# Reading a nanobody interface on a RelE family toxin

The starting design is a 122-residue nanobody set against a helical face of its target, a type II toxin-antitoxin system RelE family toxin from Shewanella. Structures and changes in binding all come from computation, not from measurement.

Target sequence: MALSVNWSNSARRQLKAIDTKFKSAILADIDLLSNKQTTGLDICKMMKAKDTFRIRVGDYRIVFVYTRTEPKAIYIEAIGSRGDVYK

Starting nanobody: QVQLQESGGGLVQAGGSLRLSCAAAGRTDGIKALGWFRQAPGKEREFVGTMIWSSGTTYYADSVKGRFIISRDNAKNTVYLQMNSLKPEDTAVYYCAAIDRFLRSSTDFQYWGQGTQVTVSS

A model of the two together, with the target as the first chain:
């Protein structure tokens, strides 16, 4: 069953600013994540943030929070280049 | 490896409709998105729209939103581009393309068909 995906306002604005030809890969990875189909995704846990992870796709990072307690959900915090998402 | 083959192009009157097909063959479980692009003479290739493979969610360029619809026949590994309310400005070679699910280093589309001509006469 797919996990719900919630977006921060910052992440929504960041996605909107990305050239449309690059959005397909980013959105596909988020969709795969929400369906728990993580084979092929480059996911790392972020060391200094609770329950926070990133997906690397090309030059972009998708920063998300995932909690295992109900209701289980994915919260997309930021999308951008490595330097931009850690600001 | 994925092979893509477009079909369904042709000549159509302005205001008319046309449906393009993109048949996907090979390792289609290696696709995470399939998109449509077009290139008019003397212009850069432009993005038309995409379908996210796992969910079927679609996303379109503003120039075609509301007129073009991407759909999929899962049984045939075929994606369609339904083009409605066609304008002469839609005249182009249309390409289908796919993003590899496992190639993490790129946001680009890696697999391309040869293209199919769409000509919209006034």
């Amino acid at each position: 069953m797919a996990l719900s995906v919630n977006w921060s306002n910052s992440a929504r604005r960041q996605l909107k600013a990305i050239d449309t030809k690059f959005k397909s890969a980013i959105l596909a990875d988020i969709d795969l994540l929400s369906n728990k189909q993580t084979t092929g995704l480059d996911i790392c846990k972020m060391m200094k943030a609770k329950d926070t992870f990133r997906i690397r796709v090309g030059d972009y990072r998708i920063v998300f929070v995932y909690t295992r307690t109900e209701p289980k959900a994915i919260y997309i915090e930021a999308i951008g280049s490595r330097g931009d998402v850690y600001k | 490896q994925v092979q893509l083959q477009e079909s369904g192009g042709g000549l159509v009157q302005a205001g008319g409709s046309l449906r393009l097909s993109c048949a996907a063959a090979g390792r289609t479980d290696g696709i995470k998105a399939l998109g449509w692009f077009r290139q008019a003479p003397g212009k850069e290739r432009e993005f038309v729209g995409t379908m996210i493979w796992s969910s079927g969610t679609t996303y379109y360029a503003d120039s075609v939103k509301g007129r073009f619809i991407i759909s999929r026949d899962n049984a045939k590994n075929t994606v369609y581009l339904q083009m409605n309310s066609l304008k002469p400005e839609d005249t182009a070679v249309y390409y289908c393309a796919a993003i590899d699910r496992f190639l993490r280093s790129s946001t680009d589309f890696q697999y391309w068909g040869q293209g199919t001509q769409v000509t919209v006469s006034s």

Residues are numbered sequentially along each chain, not by an antibody scheme. In CDR1, K32 lies across the target's A25, A28 and L32 and forms a salt bridge with its D29. In CDR2, I52 rests on the target's L27, A28 and D31, while S54 and S55 hydrogen-bond to D31. CDR3 spans the helical face and the neighboring loops: R104 meets the target's G40, D42 and G58, T107 sits against its F22, A25, V57 and Y60, and F109 touches its S24.

Mutations are always in the nanobody. Each design is built on, and compared with, the best so far, called the incumbent.

## CDR3 positions 106 and 109

The predicted consequence of S106→T is preserved binding. Serine only grazes the target's V57 and G58, and threonine adds just a faint touch on A25. The neighboring S105 gains hydrogen bonds to the target's D42 and G58 backbone, without evident benefit. The starting design remains the incumbent.

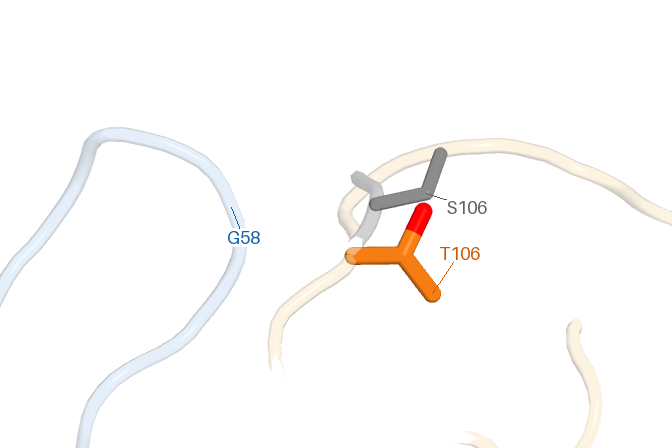
S106→T near the target's G58, with the old side chain in gray, the new one in orange and target residues in blue. In every panel, a dashed line is a polar contact in that particular model; the text follows the consensus of the predictions, so the two can differ.

For the F109→I design, predicted affinity is lower than the incumbent's. Phenylalanine rests against the target's S24, but with isoleucine the complex cannot be placed reliably, so there are no new contacts to read. A flat ring may cover this surface better than a shorter, branched side chain. F109 stays.

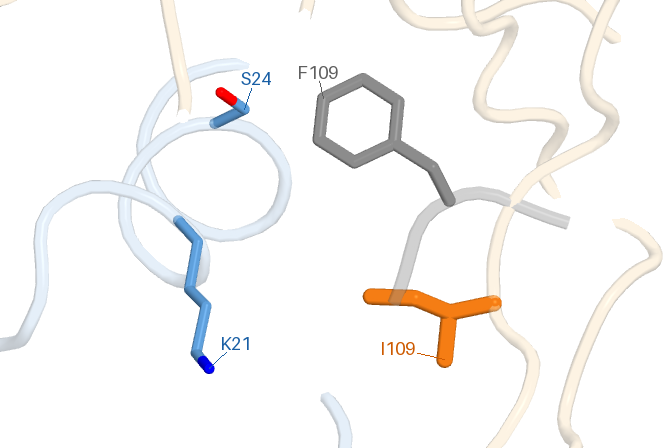
F109→I, laid onto the earlier design's pose, with the target's K21 and S24.

## CDR1 and CDR3 position 105

What K32→V does to predicted binding is weaken it greatly. Lysine offers both a hydrocarbon stem, lying over the target's A25, A28 and L32, and a positive tip that pairs with D29. The valine design has no trustworthy pose. Valine has neither the reach nor the charge, and either loss could matter.

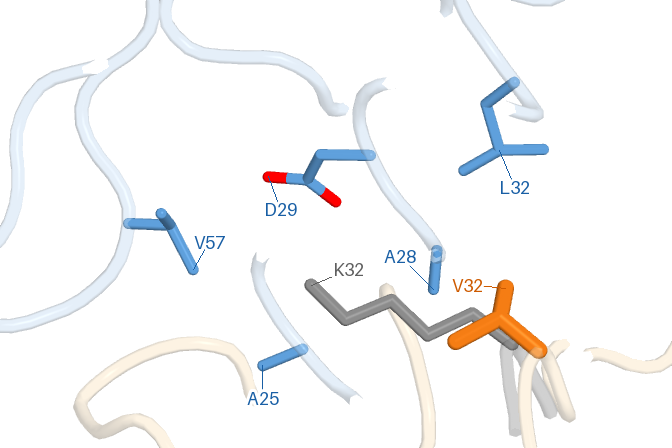
K32→V with the target's A25, A28, D29 and L32.

S105→Q is expected to preserve binding. Serine and glutamine alike only brush the target's G58, so in this pose the longer side chain appears to find nothing useful. The incumbent is unchanged.

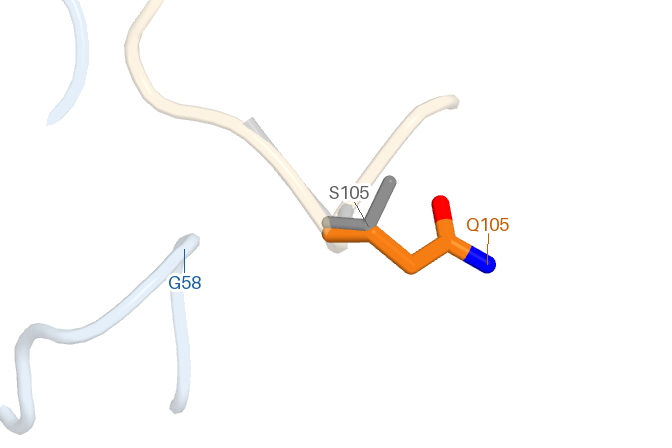
S105→Q beside the target's G58.

With A33→L, modelled affinity is higher, and this design becomes the incumbent. Alanine scarcely reaches the target's S24 and A28, whereas leucine settles against S24 and A25. Small residues on a helix leave room for a partner's side chain, and leucine plausibly fills it.

The surroundings shift too. K32 now lies against the target's D29, framework F37 meets its K21, and S105 hydrogen-bonds to D29. Some packing by K32, I52 and I99 is lost, so the gain may reflect a broader resettling of the interface.

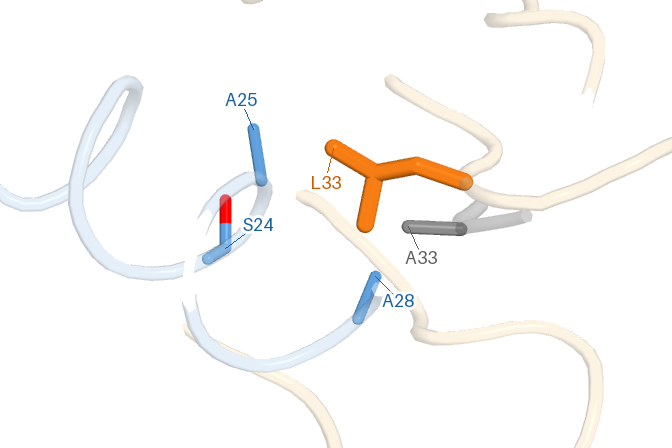
A33→L with the target's S24, A25 and A28.

What S105→Q does on this new incumbent is weaken predicted binding. Serine now has a role, bonding to the target's D29 and resting on V57. Glutamine gives up both for hydrogen bonds to the backbone of G40 and G58, and F109 loses contact with the target's K21. Notice that one mutation can have different effects in different backgrounds.

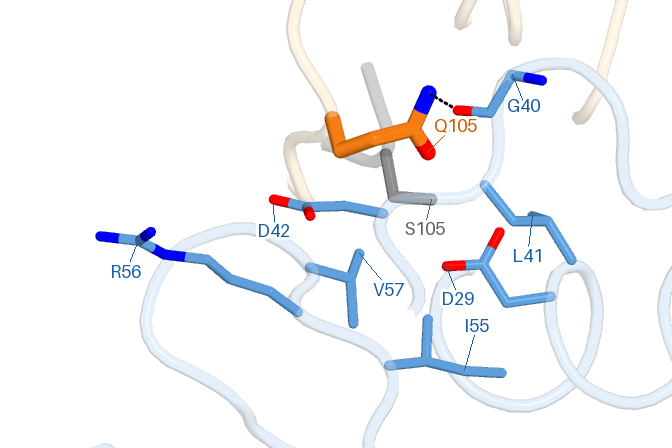
S105→Q among the target's D29, G40, D42 and V57.

The computed consequence of S105→I is much weaker binding. The contacts with the target's D29 and V57 disappear, leaving a main-chain hydrogen bond to G58. Isoleucine cannot replace serine's hydroxyl, and its branching close to the backbone may fit this loop poorly.

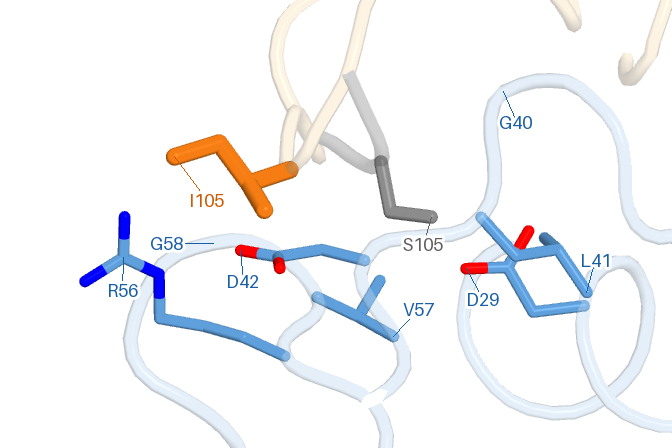
S105→I with the target's D29, V57 and G58.

## CDR2 position 54 and CDR3 position 105

The S54→K design has lower predicted affinity than the incumbent. Serine hydrogen-bonds to the target's D31. Lysine might seem a natural partner for that aspartate, but it lies against N35 and Q37 instead, and S105 loses its bond to the target's D29. A complementary charge probably helps little unless it is placed to pair.

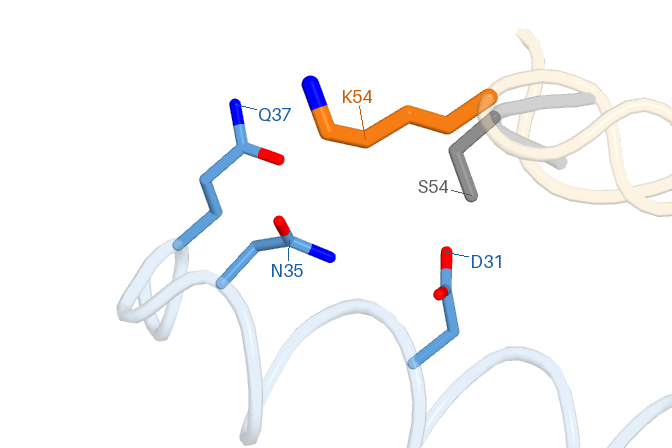
S54→K with the target's D31, N35 and Q37.

What S105→G does to modelled binding is leave it about as it is, so serine stays for now. Glycine loses the target's D29 and V57 and makes a main-chain bond to G58, just as isoleucine does, while T50 loses its bond to the target's S24. The D29 hydrogen bond is thus apparently dispensable, and bulk better explains the results with glutamine and isoleucine.

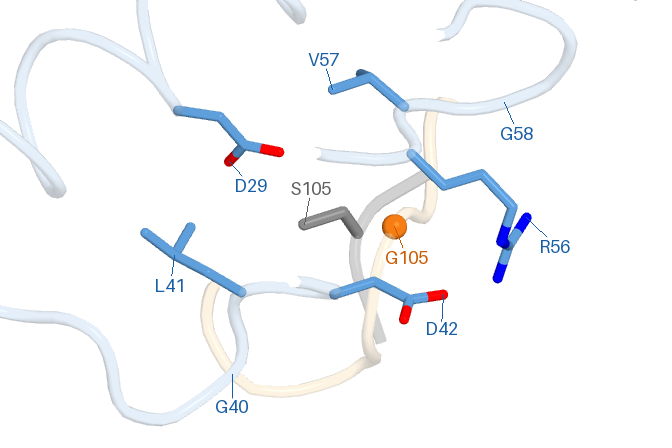
S105→G with the target's D29, V57 and G58.

The expected consequence of S105→R is weakened binding. Arginine trades serine's contacts for a salt bridge with the target's D42 and the main-chain bond to G58, but it also presses against the target's positively charged R56. Repulsion may offset the new pairing, and this is again a large side chain where small ones fare better.

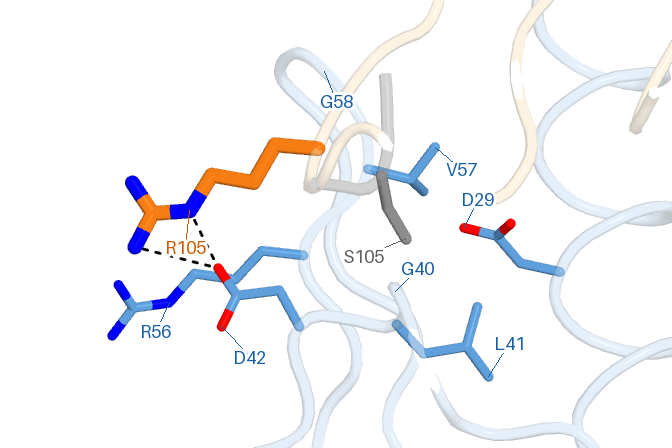
S105→R with the target's D42, R56 and G58.

For S54→R, predicted affinity is higher, giving a new incumbent that carries L33 and R54. Arginine replaces serine's hydrogen bond to the target's D31 with a salt bridge and lies along D31 and N35. R101 also gains a hydrogen bond to the target's Q37. Compare lysine, which has the same charge but misses D31: arginine's broad guanidinium group seems to offer the geometry needed to pair with it.

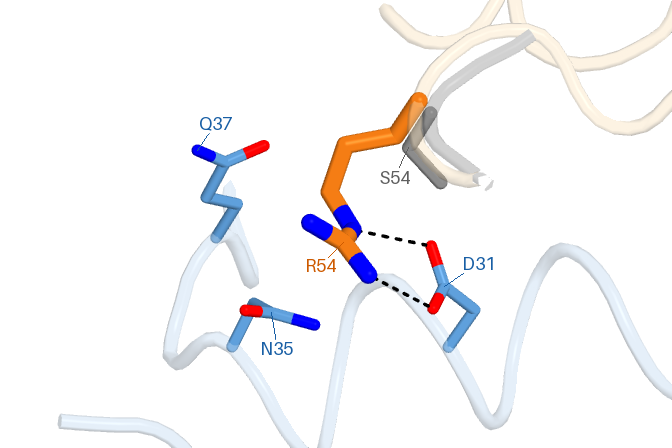
S54→R with the target's D31, N35 and Q37.

## The helical face and its flanking loops

What K32→A does to computed binding is weaken it sharply. The salt bridge with the target's D29 is gone, and firm contact with its A28 and L32 fades to a graze. L33 picks up the target's A28, evidently without compensating. Together with valine, this argues for a long, positive side chain here, although neither design separates length from charge.

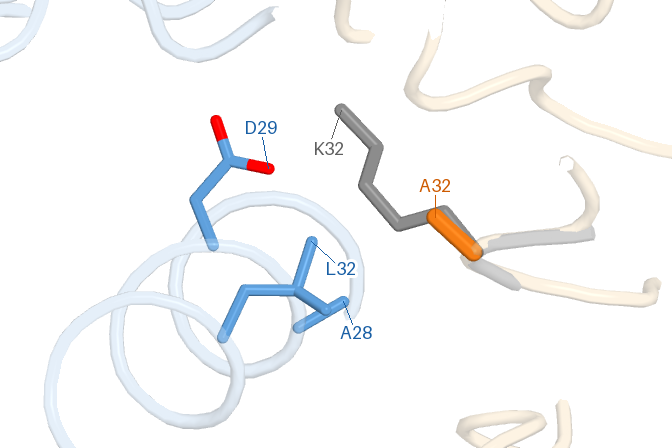
K32→A with the target's A28, D29 and L32.

The combination R54→N, R101→T and T107→H is predicted to weaken binding greatly. N54 bonds to the target's Q37 in place of the D31 salt bridge. T101 loses arginine's hold on the target's L32 and Q37 and only skims G40. H107 keeps the target's F22 and reaches G58 but leaves A25 and V57. Each mutation gives something up, and the blame cannot be apportioned.

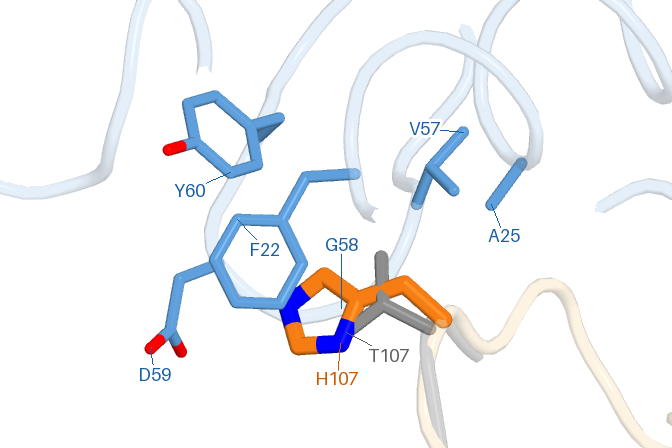
T107→H with the target's F22, A25, V57 and G58.

The L103→A design has a modelled affinity similar to the incumbent's. Both residues make only glancing contact with the target's G40, so the leucine side chain seems to contribute little. The incumbent keeps L103.

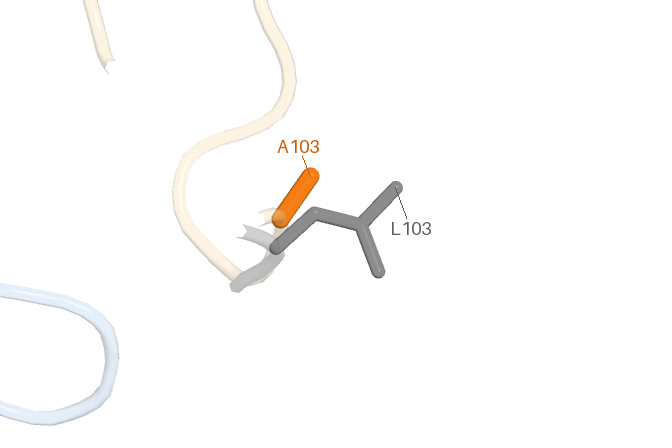
L103→A, with no target residue close enough to be drawn.

What L33→Y does to predicted binding is weaken it severely. Tyrosine retains the target's S24 and A25 and adds A28, but its neighbors shift: K32 packs less closely with the target's D29, F37 leaves K21, and Y59 moves from S24 to K23. The ring is probably too large for a space that leucine fits. Touching more of the target is not the same as fitting it.

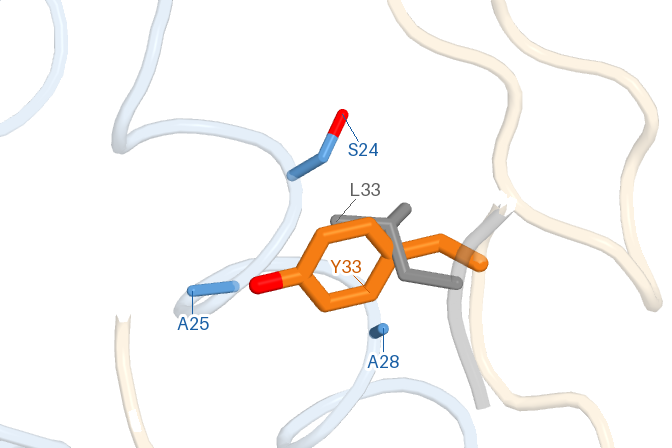
L33→Y with the target's S24, A25 and A28.

## Combinations across CDR2 and CDR3

The predicted consequence of L103→A, S105→G and F109→Y together is strengthened binding, and all three pass into the new incumbent. A103 stays at the fringe of the target's G40. G105 exchanges the D29 hydrogen bond for a main-chain bond to the target's G58, and Y109 rests on its K21, as phenylalanine does. R104 gains a main-chain bond to the target's G40, while L33 slides from S24 toward A28, T50 loses S24 and R101 loses L32.

It is tempting to credit tyrosine, since the other two mutations are each about neutral alone. But F109→Y is never tried by itself, and the smaller residues around R104 may jointly help the loop settle. The gain belongs to the combination.

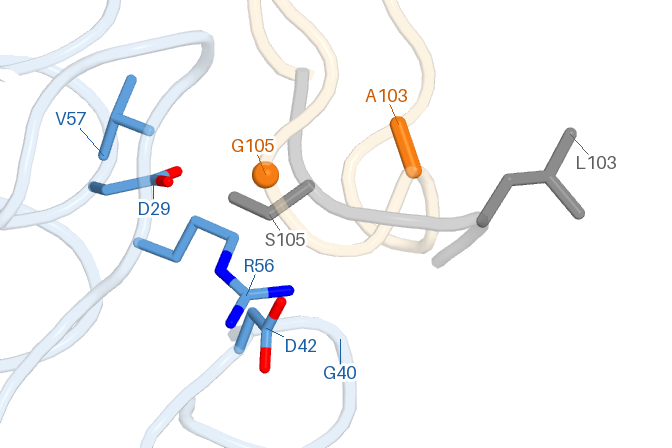
S105→G and L103→A with the target's D29, G40, D42 and V57.

With R54→Y, T107→W and Y109→D, expected affinity is far lower than the incumbent's. Y54 lies on the target's L32, N35 and Q37 but has no salt bridge with D31. W107 abandons the target's F22, A25 and V57 for K21, suggesting that it is too big for threonine's niche. D109 holds no steady contact, despite the opposite charge of the K21 that tyrosine touches. Any of these changes could contribute.

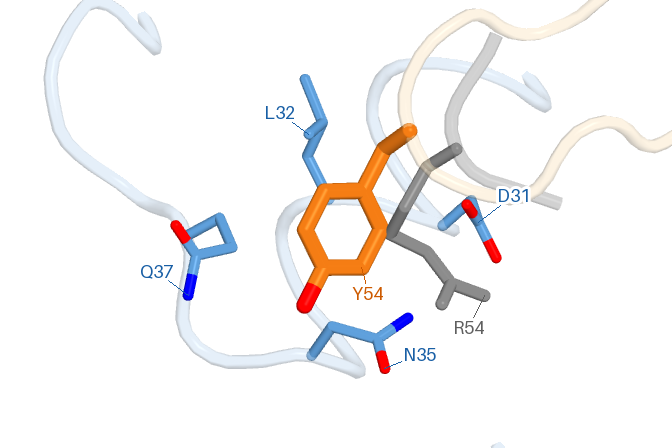
R54→Y with the target's D31, L32, N35 and Q37.

What S55→K, G105→R and T107→I jointly do to predicted binding is weaken it. K55 lies against the target's D31, which serine by now hardly touches, but forms no salt bridge, and R54 loses its packing there. R105 again pairs with the target's D42 while crowding R56, and R104 loses its bonds to the backbone of G40 and L41. I107 keeps threonine's contacts and adds the target's G58 and Y60. R105 is a plausible culprit given its earlier result, but the effects of K55 and I107 remain unknown.

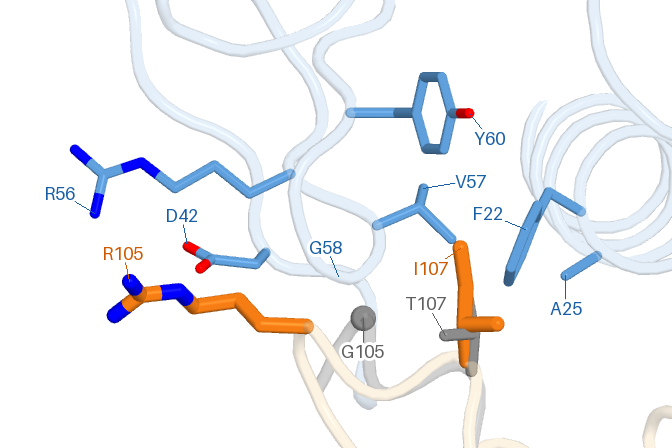
T107→I and G105→R with the target's F22, A25, D42, R56 and V57.

## What the target asks of a binder

The best design carries A33→L, S54→R, L103→A, S105→G and F109→Y. It is predicted to bind far better than the starting design, with a confidently modelled interface.

Final nanobody: QVQLQESGGGLVQAGGSLRLSCAAAGRTDGIKLLGWFRQAPGKEREFVGTMIWRSGTTYYADSVKGRFIISRDNAKNTVYLQMNSLKPEDTAVYYCAAIDRFARGSTDYQYWGQGTQVTVSS

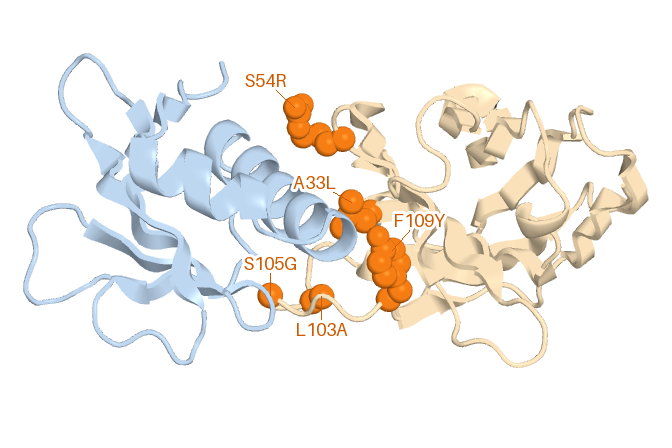
The whole final complex, with the target in pale blue, the nanobody in pale orange and side chains that differ from the start as orange spheres.

On the helical face, the predictions favor long, positive side chains placed to pair with the target's aspartates: K32 with D29 and R54 with D31. Nearby, they favor a medium-sized hydrophobic residue, leucine, at position 33 over the target's A25 and A28. I52 and Y59 cover the target's L27, and framework F37 and F47 meet its K21, though these positions are untested.

In CDR3, the favored arrangement has R104 pairing with the target's D42 and bonding to the backbone of G40 and L41, with a small residue, glycine or serine, at 105. A compact threonine at 107 fits against the target's F22, A25 and V57, although its replacements appear only in combinations. An aromatic ring at 109 lies against the target's K21. Positions 103 and 106 tolerate the modest changes tried.

The predictions argue against shortening K32, placing lysine at 54, enlarging L33 to tyrosine or replacing the ring at 109 with isoleucine. Once L33 is present, they also disfavor bulk at 105, including a positive side chain beside the target's R56.